Antibody recognition of a putative polysaccharide deacetylase

The target was a putative polysaccharide deacetylase family protein from Desulfovibrionaceae, or possibly one domain of it: MENGTTTYEGWIYGIGEWQYSKISKLLKSAFPDVSYEYLDDNTGTVWISGPSPMFEEDEDNLLATFDLVADQIIESGKGVLLSKKWDNHGSVELKSYEFGSKTWTQKDFQLGA

The starting binder was an antibody Fv, numbered here sequentially along each chain: VH: QVQLVQSGAEVKKPGASVKVSCKASGYGTEYFYMHWVRQAPGQGLEYMGWIHPKTGVTNYAQKFQGRVTMTRDTSISTVYMEVRRLRSDDTAVYYCATKRFHRFVWGQGTLVTVSS VL: DIVMTQSPSSLSASVGDRVTITCRASQNVNSKLHWYQHEPGKAPKLLIYAASKLAGGVTSRFSGSGSGTDFTLTISTLQPEDFATYYCLQTKPPIYTFGGGTKVDIK

The two are predicted to dock like this:
């Protein structure tokens, strides 16, 4: 936890069950805990948590994954993923990835101890 | 499942060109770089460059700049790699490969033999 | 392009030996250095990523160390299935570079 490992946590609403079935293996390769909350055939929520050591030092694959996921989100959908990286002094580098239909944006935050 | 299928072996004379195809199957493959790597007989792996299938953006290793062109046809999920002005030391197996979080999926390879 | 100098190019070793393989980058690649095992006729297999992290499903006999420009792959106790060629790969954008490879042969 204090060794600089990056962790992710969040949710993305507006992904249909068919779309999730196509991307779920990729998501589970990137993140240790991925689950899907079914609403109907055209909507549902993907929940993501935990550290993802497989994309450490592989930002292009992470961002390619975000592009793919964003393209699956219905027009009214939205989501947020928070990444946290702790230093040894109690500070955290926080990034939010805000998702919408066919798009995502990144905001960076620096939180002190 | 991501699978990559390449075109068949080719025999060329020095000075000719060769164009190798790589067809991707699997959902979302166009979002990830397609890399090209070659291996000459008895030699190590040599990185050639990449193409982004969705955008067509390319980057080539300096050794191949000016002799290699990568293109794609998004309608058939296929990328192409062309080497011009072939020399005998271009004899190699040419691989396409795509990466998922440090793990590669490789095509079966395409042997290109350049002989006079 | 970043040049990767991998050494040795080949070595002979016995089962049970400790084996070390090095890669040196011509410029700082941070921890964007990864190690692959390649058996002829098979696809290369990921062993170590981000300099030191063990890939899932890979035996803990393999370890990686280093950062920046100097990197080492270690096999603590060589086993019969470890006779293969090993490559380092640097992935600092925009262009990847393989090391020249290290063939590990039975003595």
């Amino acid at each position: 936890m204090e060794n600089g490992t990056t962790t992710y946590e969040g949710w993305i609403y507006g992904i249909g069950e068919w779309q999730y079935s196509k991307i779920s293996k990729l998501l589970k390769s990137a993140f240790p805990d991925v689950s899907y909350e079914y609403l109907d055939d055209n909507t549902g929520t993907v929940w993501i948590s935990g550290p993802s050591p497989m994309f450490e030092e592989d930002e292009d694959n992470l961002l390619a994954t975000f592009d793919l996921v964003a393209d699956q989100i219905i027009e009214s959908g939205k989501g947020v993923l928070l990444s946290k990286k702790w230093d040894n002094h109690g500070s955290v580098e926080l990034k939010s990835y805000e998702f919408g239909s066919k798009t995502w944006t990144q905001k960076d935050f620096q939180l002190g101890a | 499942q991501v699978q990559l299928v390449q075109s068949g072996a080719e025999v060329k004379k020095p000075g000719a060109s060769v164009k190798v195809s790589c067809k991707a199957s699997g959902y979302g493959t166009e979002y990830f770089y397609m890399h090209w790597v070659r291996q000459a007989p008895g030699q190590g792996l040599e990185y050639m460059g990449w193409i982004h299938p969705k955008t067509g953006v390319t980057n080539y290793a300096q050794k191949f700049q000016g002799r290699v062109t990568m293109t794609r046809d998004t309608s058939i999920s296929t990328v192409y790699m062309e080497v011009r002005r072939l020399r005998s030391d271009d004899t190699a197996v040419y691989y396409c490969a795509t990466k998922r979080f440090h793990r590669f999926v490789w095509g079966q390879g395409t042997l290109v033999t350049v002989s006079s | 392009d970043i040049v990767m100098t991998q050494s040795p190019s080949s070595l002979s070793a016995s089962v049970g030996d400790r084996v070390t393989i090095t890669c040196r980058a011509s410029q700082n690649v941070n921890s964007k250095l990864h190690w692959y095992q390649h058996e002829p006729g098979k696809a290369p297999k990921l062993l170590i990523y981000a300099a030191s992290k063990l890939a899932g499903g890979v035996t803990s006999r393999f370890s990686g160390s280093g950062s920046g420009t100097d990197f080492t792959l270690t096999i603590s106790t060589l086993q019969p299935e470890d006779f293969a060629t090993y490559y380092c790969l640097q992935t600092k954008p925009p262009i990847y570079t393989f090391g020249g490879g290290t063939k590990v042969d039975i003595k």

The site was largely helical. It combined the target's nonpolar Leu26, Ala30, Met54, Ala64 and Leu68 with an acidic stretch comprising Glu56, Glu57, Asp58 and Asp60. All structures and outcomes described here were computed from models of the interface, not measured. Each step made two replacements in the template, meaning the best design so far.

1. Threonine in place of heavy-chain His102, with asparagine in place of light-chain Ser31, left predicted binding about the same. Threonine rested against target Met54 but lacked histidine's hydrogen bonds, while asparagine only grazed target Glu56 and Glu57. Light-chain Lys32 also lost its salt bridges. The contacts did not explain this tolerance, and the starting design remained the template.

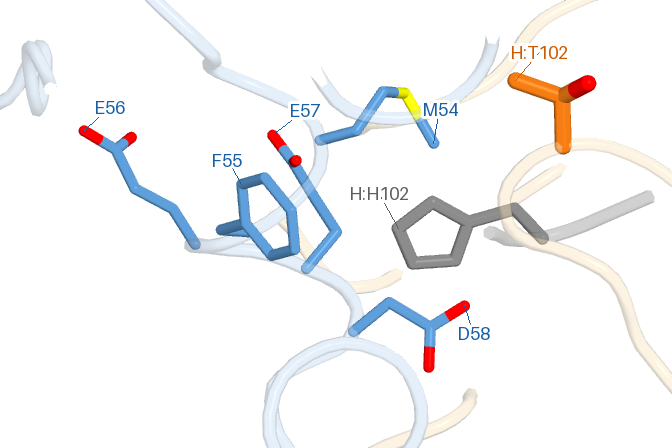
Threonine (orange) in place of heavy-chain His102 (gray), with target Met54 through Asp58 in blue. Dashes in these pictures mark polar contacts in a single prediction; the discussion ignores those that don't recur across predictions.

2. Isoleucine in place of heavy-chain Phe32 and arginine in place of light-chain Tyr96 were predicted to impair binding severely. Phe32 had lain against target Leu26, Asn61 and Ala64, whereas Tyr96 had scarcely reached target Asp60. A branched side chain may have fitted the ring's space poorly, but no reliable complex emerged to show this.

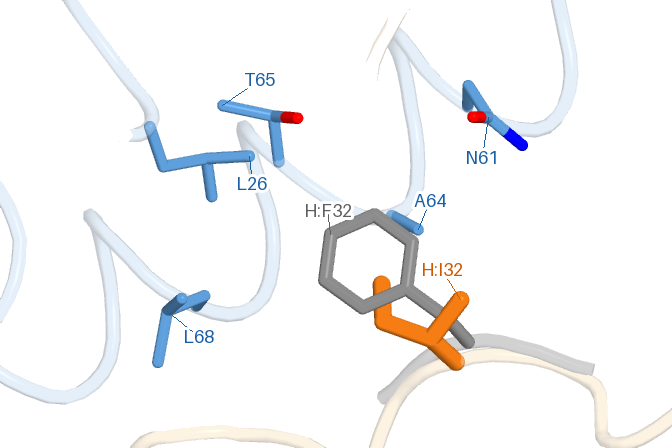
Isoleucine in place of heavy-chain Phe32, overlaid on the template's pose near target Leu26, Asn61 and Ala64.

3. With leucine in place of heavy-chain Tyr27 and isoleucine in place of light-chain Tyr49, the antibody was predicted to bind better. Leu27, in the first heavy-chain loop, kept target Lys22 and reached Leu68, giving up Ile23 and a hydrogen bond to Gln72. Ile49, in the framework, kept target Met54 but lost a hydrogen bond to the Pro53 backbone. Heavy-chain Tyr31 and Phe101 both gained contacts, suggesting that better packing outweighed the lost bonds. This design became the template.

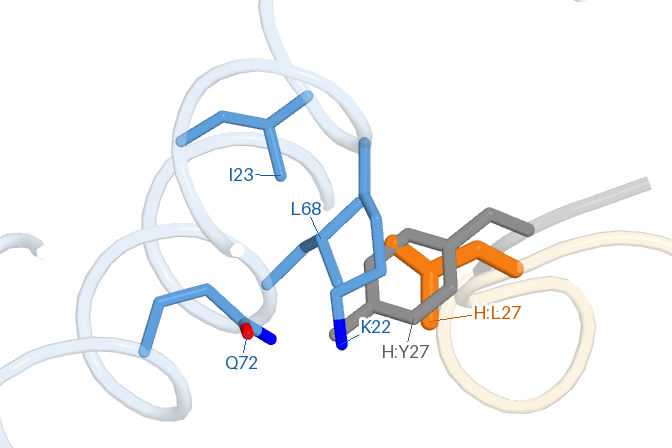
Leucine in place of heavy-chain Tyr27, with target Lys22, Ile23, Leu68 and Gln72.

4. Tryptophan in place of heavy-chain Tyr33 and phenylalanine in place of light-chain Tyr96 made little difference to predicted binding. The larger ring met target Asp60 as tyrosine had, and Phe96 lost only a marginal contact. Neither replacement was kept.

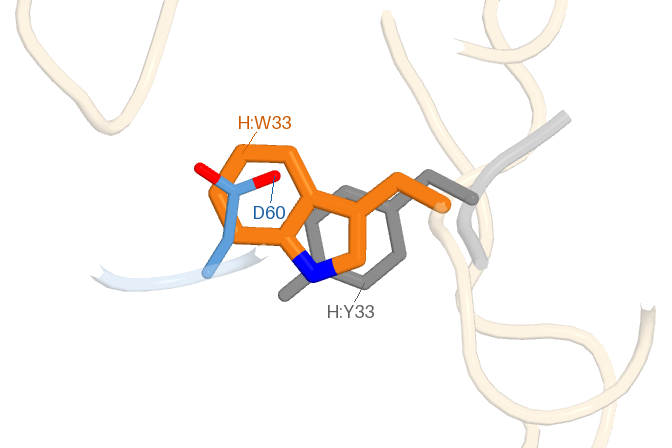
Tryptophan in place of heavy-chain Tyr33, beside target Asp60.

5. Threonine in place of heavy-chain Leu27 and tyrosine in place of heavy-chain His102 left the design about as likely to bind, by the model. Thr27 retained target Lys22 but lost Leu68. Tyr102 preserved packing and hydrogen bonding with target Glu57 and Asp58, apparently standing in for histidine. The template was unchanged.

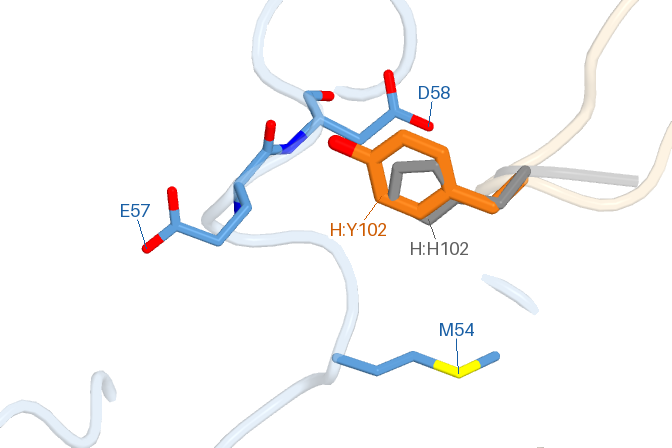
Tyrosine in place of heavy-chain His102, with target Met54, Glu57 and Asp58.

6. Tyrosine in place of heavy-chain Phe32, with leucine in place of light-chain Ile49, was predicted to impair binding greatly. Tyr32 gained a hydrogen bond to target Thr65 but left Leu26, and Leu49 lost the contact with target Met54. The new bond seemed poor compensation for nonpolar packing, although either replacement could have been responsible.

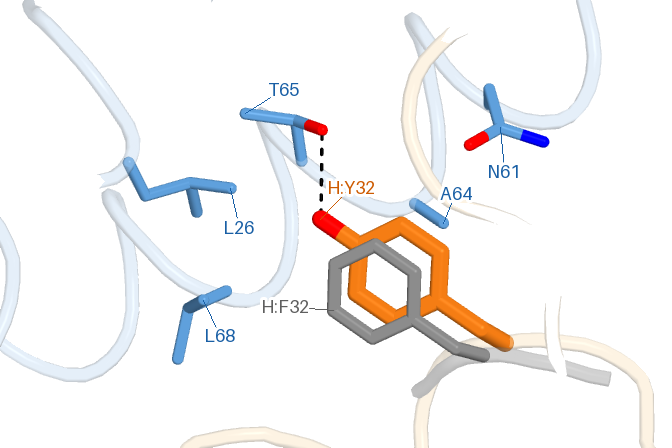
Tyrosine in place of heavy-chain Phe32, with target Leu26, Asn61, Ala64 and Thr65.

7. Glycine in place of heavy-chain His102 and aspartate in place of light-chain Ser31 made binding less likely, by the model. Glycine kept its backbone hydrogen bond to target Asp58 but had no side chain to lay against Met54, Glu57 and Asp58. Aspartate made no lasting contact and may have been repelled by the acidic stretch. Salt bridges to target Glu57 and Asp60 also disappeared.

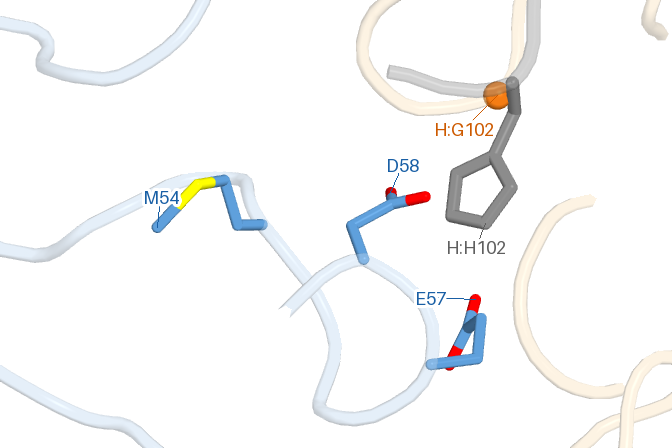
Glycine in place of heavy-chain His102, with target Met54, Glu57 and Asp58.

8. A design with tyrosine in place of both heavy-chain Leu27 and heavy-chain Thr55 was predicted to bind worse. Tyr27 recovered its hydrogen bond to target Gln72 at the expense of Leu68, while Tyr55 merely brushed target Asp67. Heavy-chain Tyr31 lost target Ala64. As in step 3, packing appeared to matter more than polar contacts, which here included a new salt bridge from heavy-chain Lys54 to target Asp71.

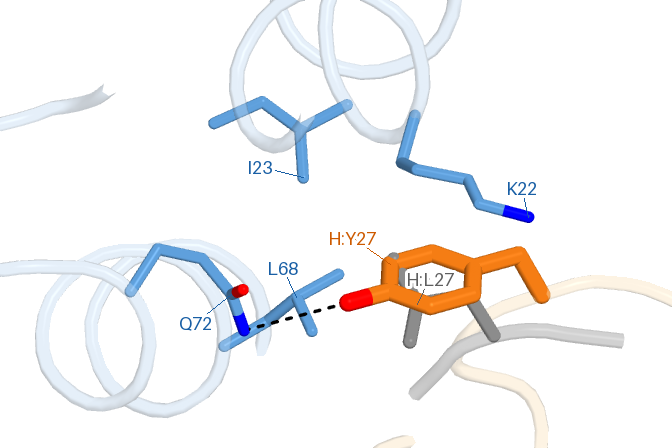
Tyrosine in place of heavy-chain Leu27, with target Lys22, Ile23, Leu68 and Gln72.

9. Leucine in place of light-chain Lys32 and arginine in place of light-chain Ile49 were predicted to improve binding. Lys32 had formed a salt bridge with target Glu57, and leucine now lay against that residue instead. Arg49 paired with Glu57 while retaining target Met54, and light-chain Lys53 also bridged to Glu57. Arginine's hydrocarbon stem and charged tip plausibly suited this junction of nonpolar and acidic surfaces, though its contribution was not isolated. Both replacements entered the template.

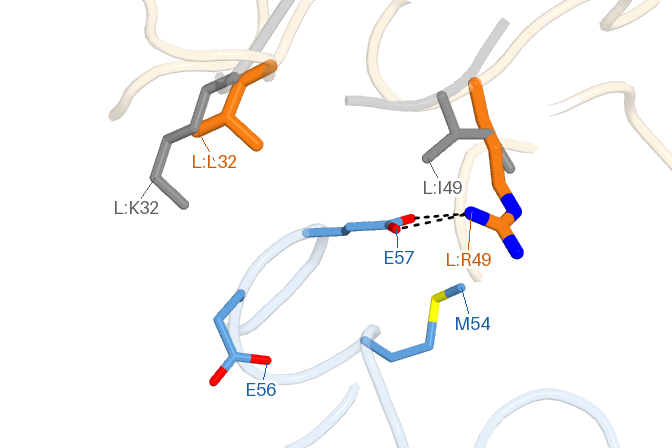
Leucine and arginine in place of light-chain Lys32 and Ile49, with target Met54, Glu56 and Glu57.

10. Alanine in place of heavy-chain Gly28 and arginine in place of heavy-chain Tyr31 made binding far less likely, by the model, which found no dependable arrangement. Tyr31 had covered target Ala64, Asp67 and Leu68 and hydrogen-bonded to Asp71. Complementary charge may have been no substitute for that ring, or the loop may have needed glycine's flexibility.

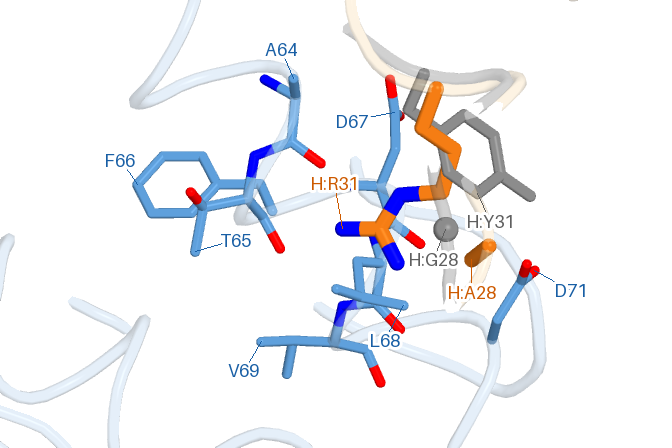
Alanine and arginine in place of heavy-chain Gly28 and Tyr31, overlaid on the template's pose near target Asp67, Leu68 and Asp71.

11. With methionine in place of heavy-chain Phe32 and asparagine in place of heavy-chain Phe101, predicted binding was much worse. Phe101, in the third heavy-chain loop, had nestled among target Leu26, Ala30, Met54 and Leu62, nonpolar surroundings probably ill suited to a small amide. Both rings on Leu26 were gone, and the new contacts were uncertain.

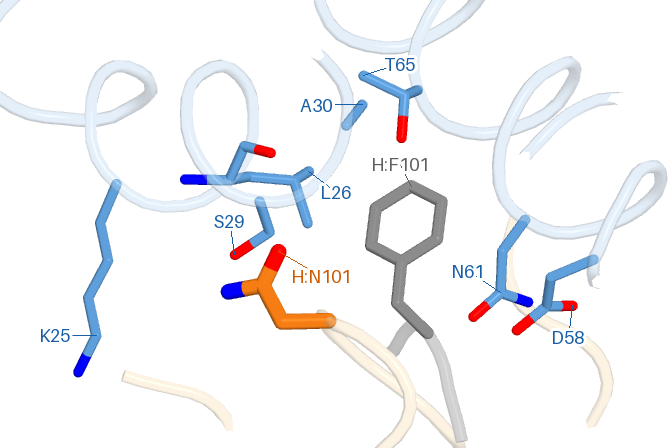
Asparagine in place of heavy-chain Phe101, overlaid on the template's pose near target Leu26, Ala30 and Asn61.

12. Phenylalanine in place of heavy-chain Leu27 and serine in place of heavy-chain Gly28 were predicted to impair binding sharply. Leu27 had met target Lys22 and Leu68, while Gly28 had hardly touched Leu68. No trustworthy structure resulted. Since the similarly bulky tyrosine had fitted at position 27, losing glycine was a plausible but unproven cause.

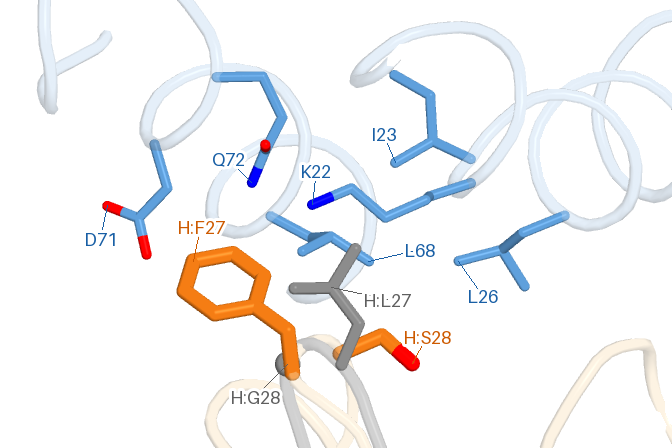
Phenylalanine and serine in place of heavy-chain Leu27 and Gly28, overlaid on the template's pose near target Lys22 and Leu68.

13. The variant with valine in place of heavy-chain Phe32 and tyrosine in place of heavy-chain Phe101 was predicted to bind far worse. It could not be placed with confidence. Valine may have been too short to reach target Leu26, or tyrosine's hydroxyl may have been costly to bury where Phe101 had sat.

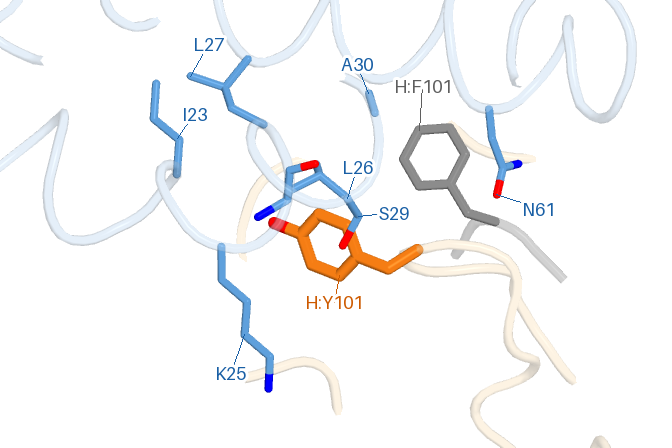
Tyrosine in place of heavy-chain Phe101, overlaid on the template's pose near target Leu26, Ser29 and Ala30.

14. Threonine in place of heavy-chain Tyr31 and serine in place of heavy-chain Phe32 greatly impaired predicted binding. The adjacent rings had spanned the target from Leu26 to Asp71. Small polar side chains presumably could not cover this surface, and no convincing complex formed in the model.

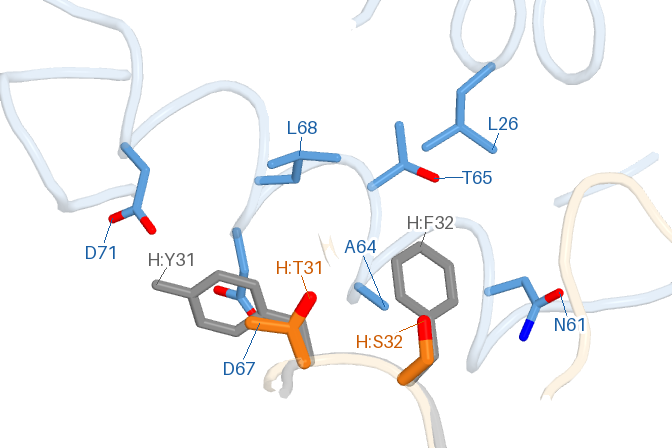
Threonine and serine in place of heavy-chain Tyr31 and Phe32, overlaid on the template's pose near target Leu26, Ala64 and Asp71.

15. Glycine in place of heavy-chain Phe101, with tyrosine in place of light-chain Lys53, left the antibody much less likely to bind, by the model. Glycine retained the backbone hydrogen bond to target Asn61 but none of the ring's packing. Tyr53 traded a salt bridge with target Glu57 for contact with Pro53. The antibody shifted, and heavy-chain Lys99 lost its bridge to target Asp60, suggesting that one or both of the original side chains had anchored it.

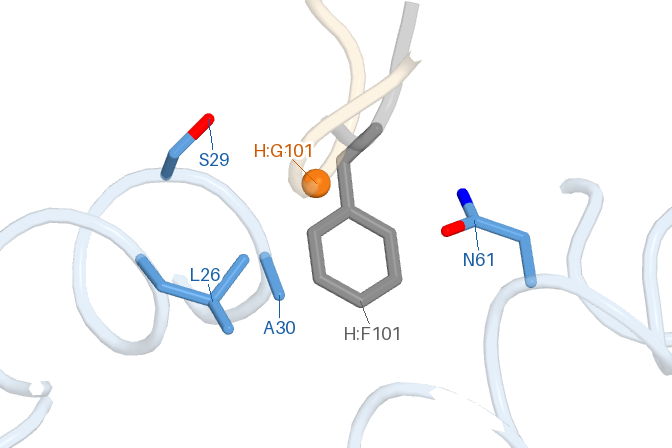
Glycine in place of heavy-chain Phe101, with the template overlaid on the new pose near target Leu26, Ala30 and Asn61.

16. Histidine in place of heavy-chain Tyr31 and arginine in place of light-chain Tyr96 were predicted to impair binding severely. The complex was too uncertain to interpret. Histidine may have fallen short of tyrosine's reach to target Asp71, but Arg96 had also accompanied the loss in step 2.

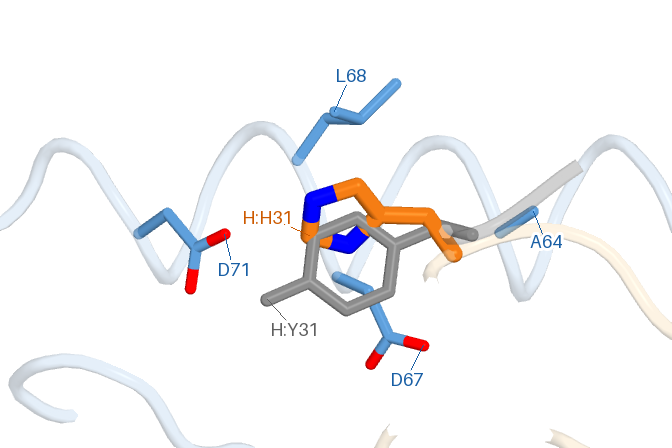
Histidine in place of heavy-chain Tyr31, with target Ala64, Asp67, Leu68 and Asp71.

17. With serine in place of heavy-chain Leu27 and tyrosine in place of light-chain Leu32, the design was predicted to bind far worse. Serine may have forfeited packing against target Lys22 and Leu68, or tyrosine may have crowded target Glu57. No reliable structure was available to distinguish these explanations.

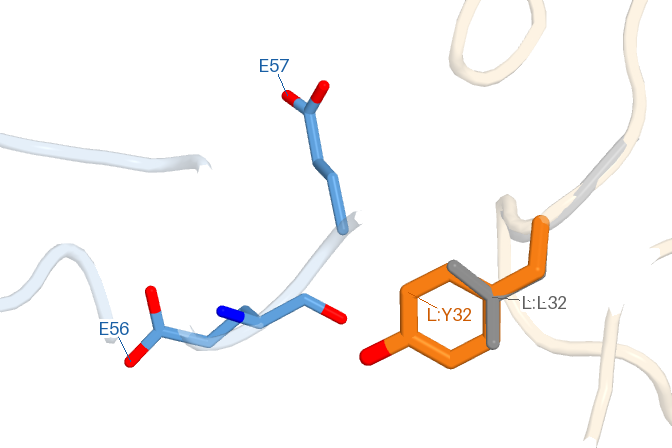
Tyrosine in place of light-chain Leu32, overlaid on the template's pose near target Glu56 and Glu57.

The best design came from step 9, carried heavy-chain Leu27 with light-chain Leu32 and Arg49, and was predicted to bind better than the starting antibody: VH: QVQLVQSGAEVKKPGASVKVSCKASGLGTEYFYMHWVRQAPGQGLEYMGWIHPKTGVTNYAQKFQGRVTMTRDTSISTVYMEVRRLRSDDTAVYYCATKRFHRFVWGQGTLVTVSS VL: DIVMTQSPSSLSASVGDRVTITCRASQNVNSLLHWYQHEPGKAPKLLIRAASKLAGGVTSRFSGSGSGTDFTLTISTLQPEDFATYYCLQTKPPIYTFGGGTKVDIK

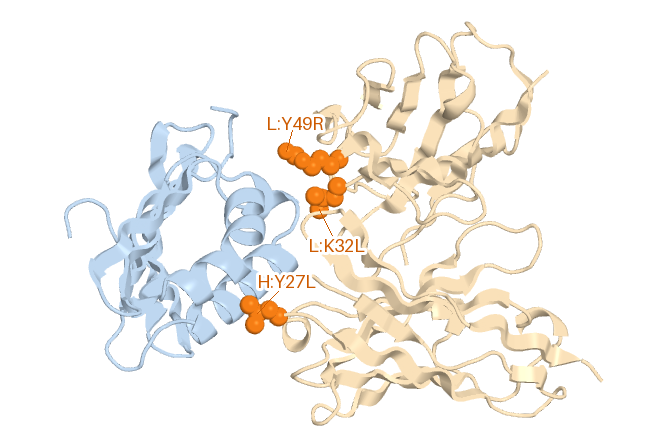
The final complex, with the target pale blue, the binder pale orange and side chains differing from the start as orange spheres.

The predictions favored an aromatic core on the heavy chain: Phe32 and Phe101 around target Leu26, and Tyr31 across target Ala64 and Leu68 with a hydrogen bond to Asp71. Beside this core they favored aliphatic Leu27 and flexible Gly28. The acidic stretch was best met by well-placed positive charge, with heavy-chain Lys99 at target Asp58 and Asp60, and light-chain Arg49 and Lys53 at target Glu57, backed by packing from light-chain Leu32. There was latitude at heavy-chain position 33, which accepted tryptophan, and position 102, which accepted threonine or tyrosine.

The predictions argued against shrinking the core rings or making them more polar, and against exchanging nonpolar packing for extra hydrogen bonds. Replacing heavy-chain Gly28, removing the side chain at heavy-chain position 102, and introducing light-chain Asp31 or Arg96 also accompanied losses. Because replacements came in pairs, each of these single-position preferences remained an inference.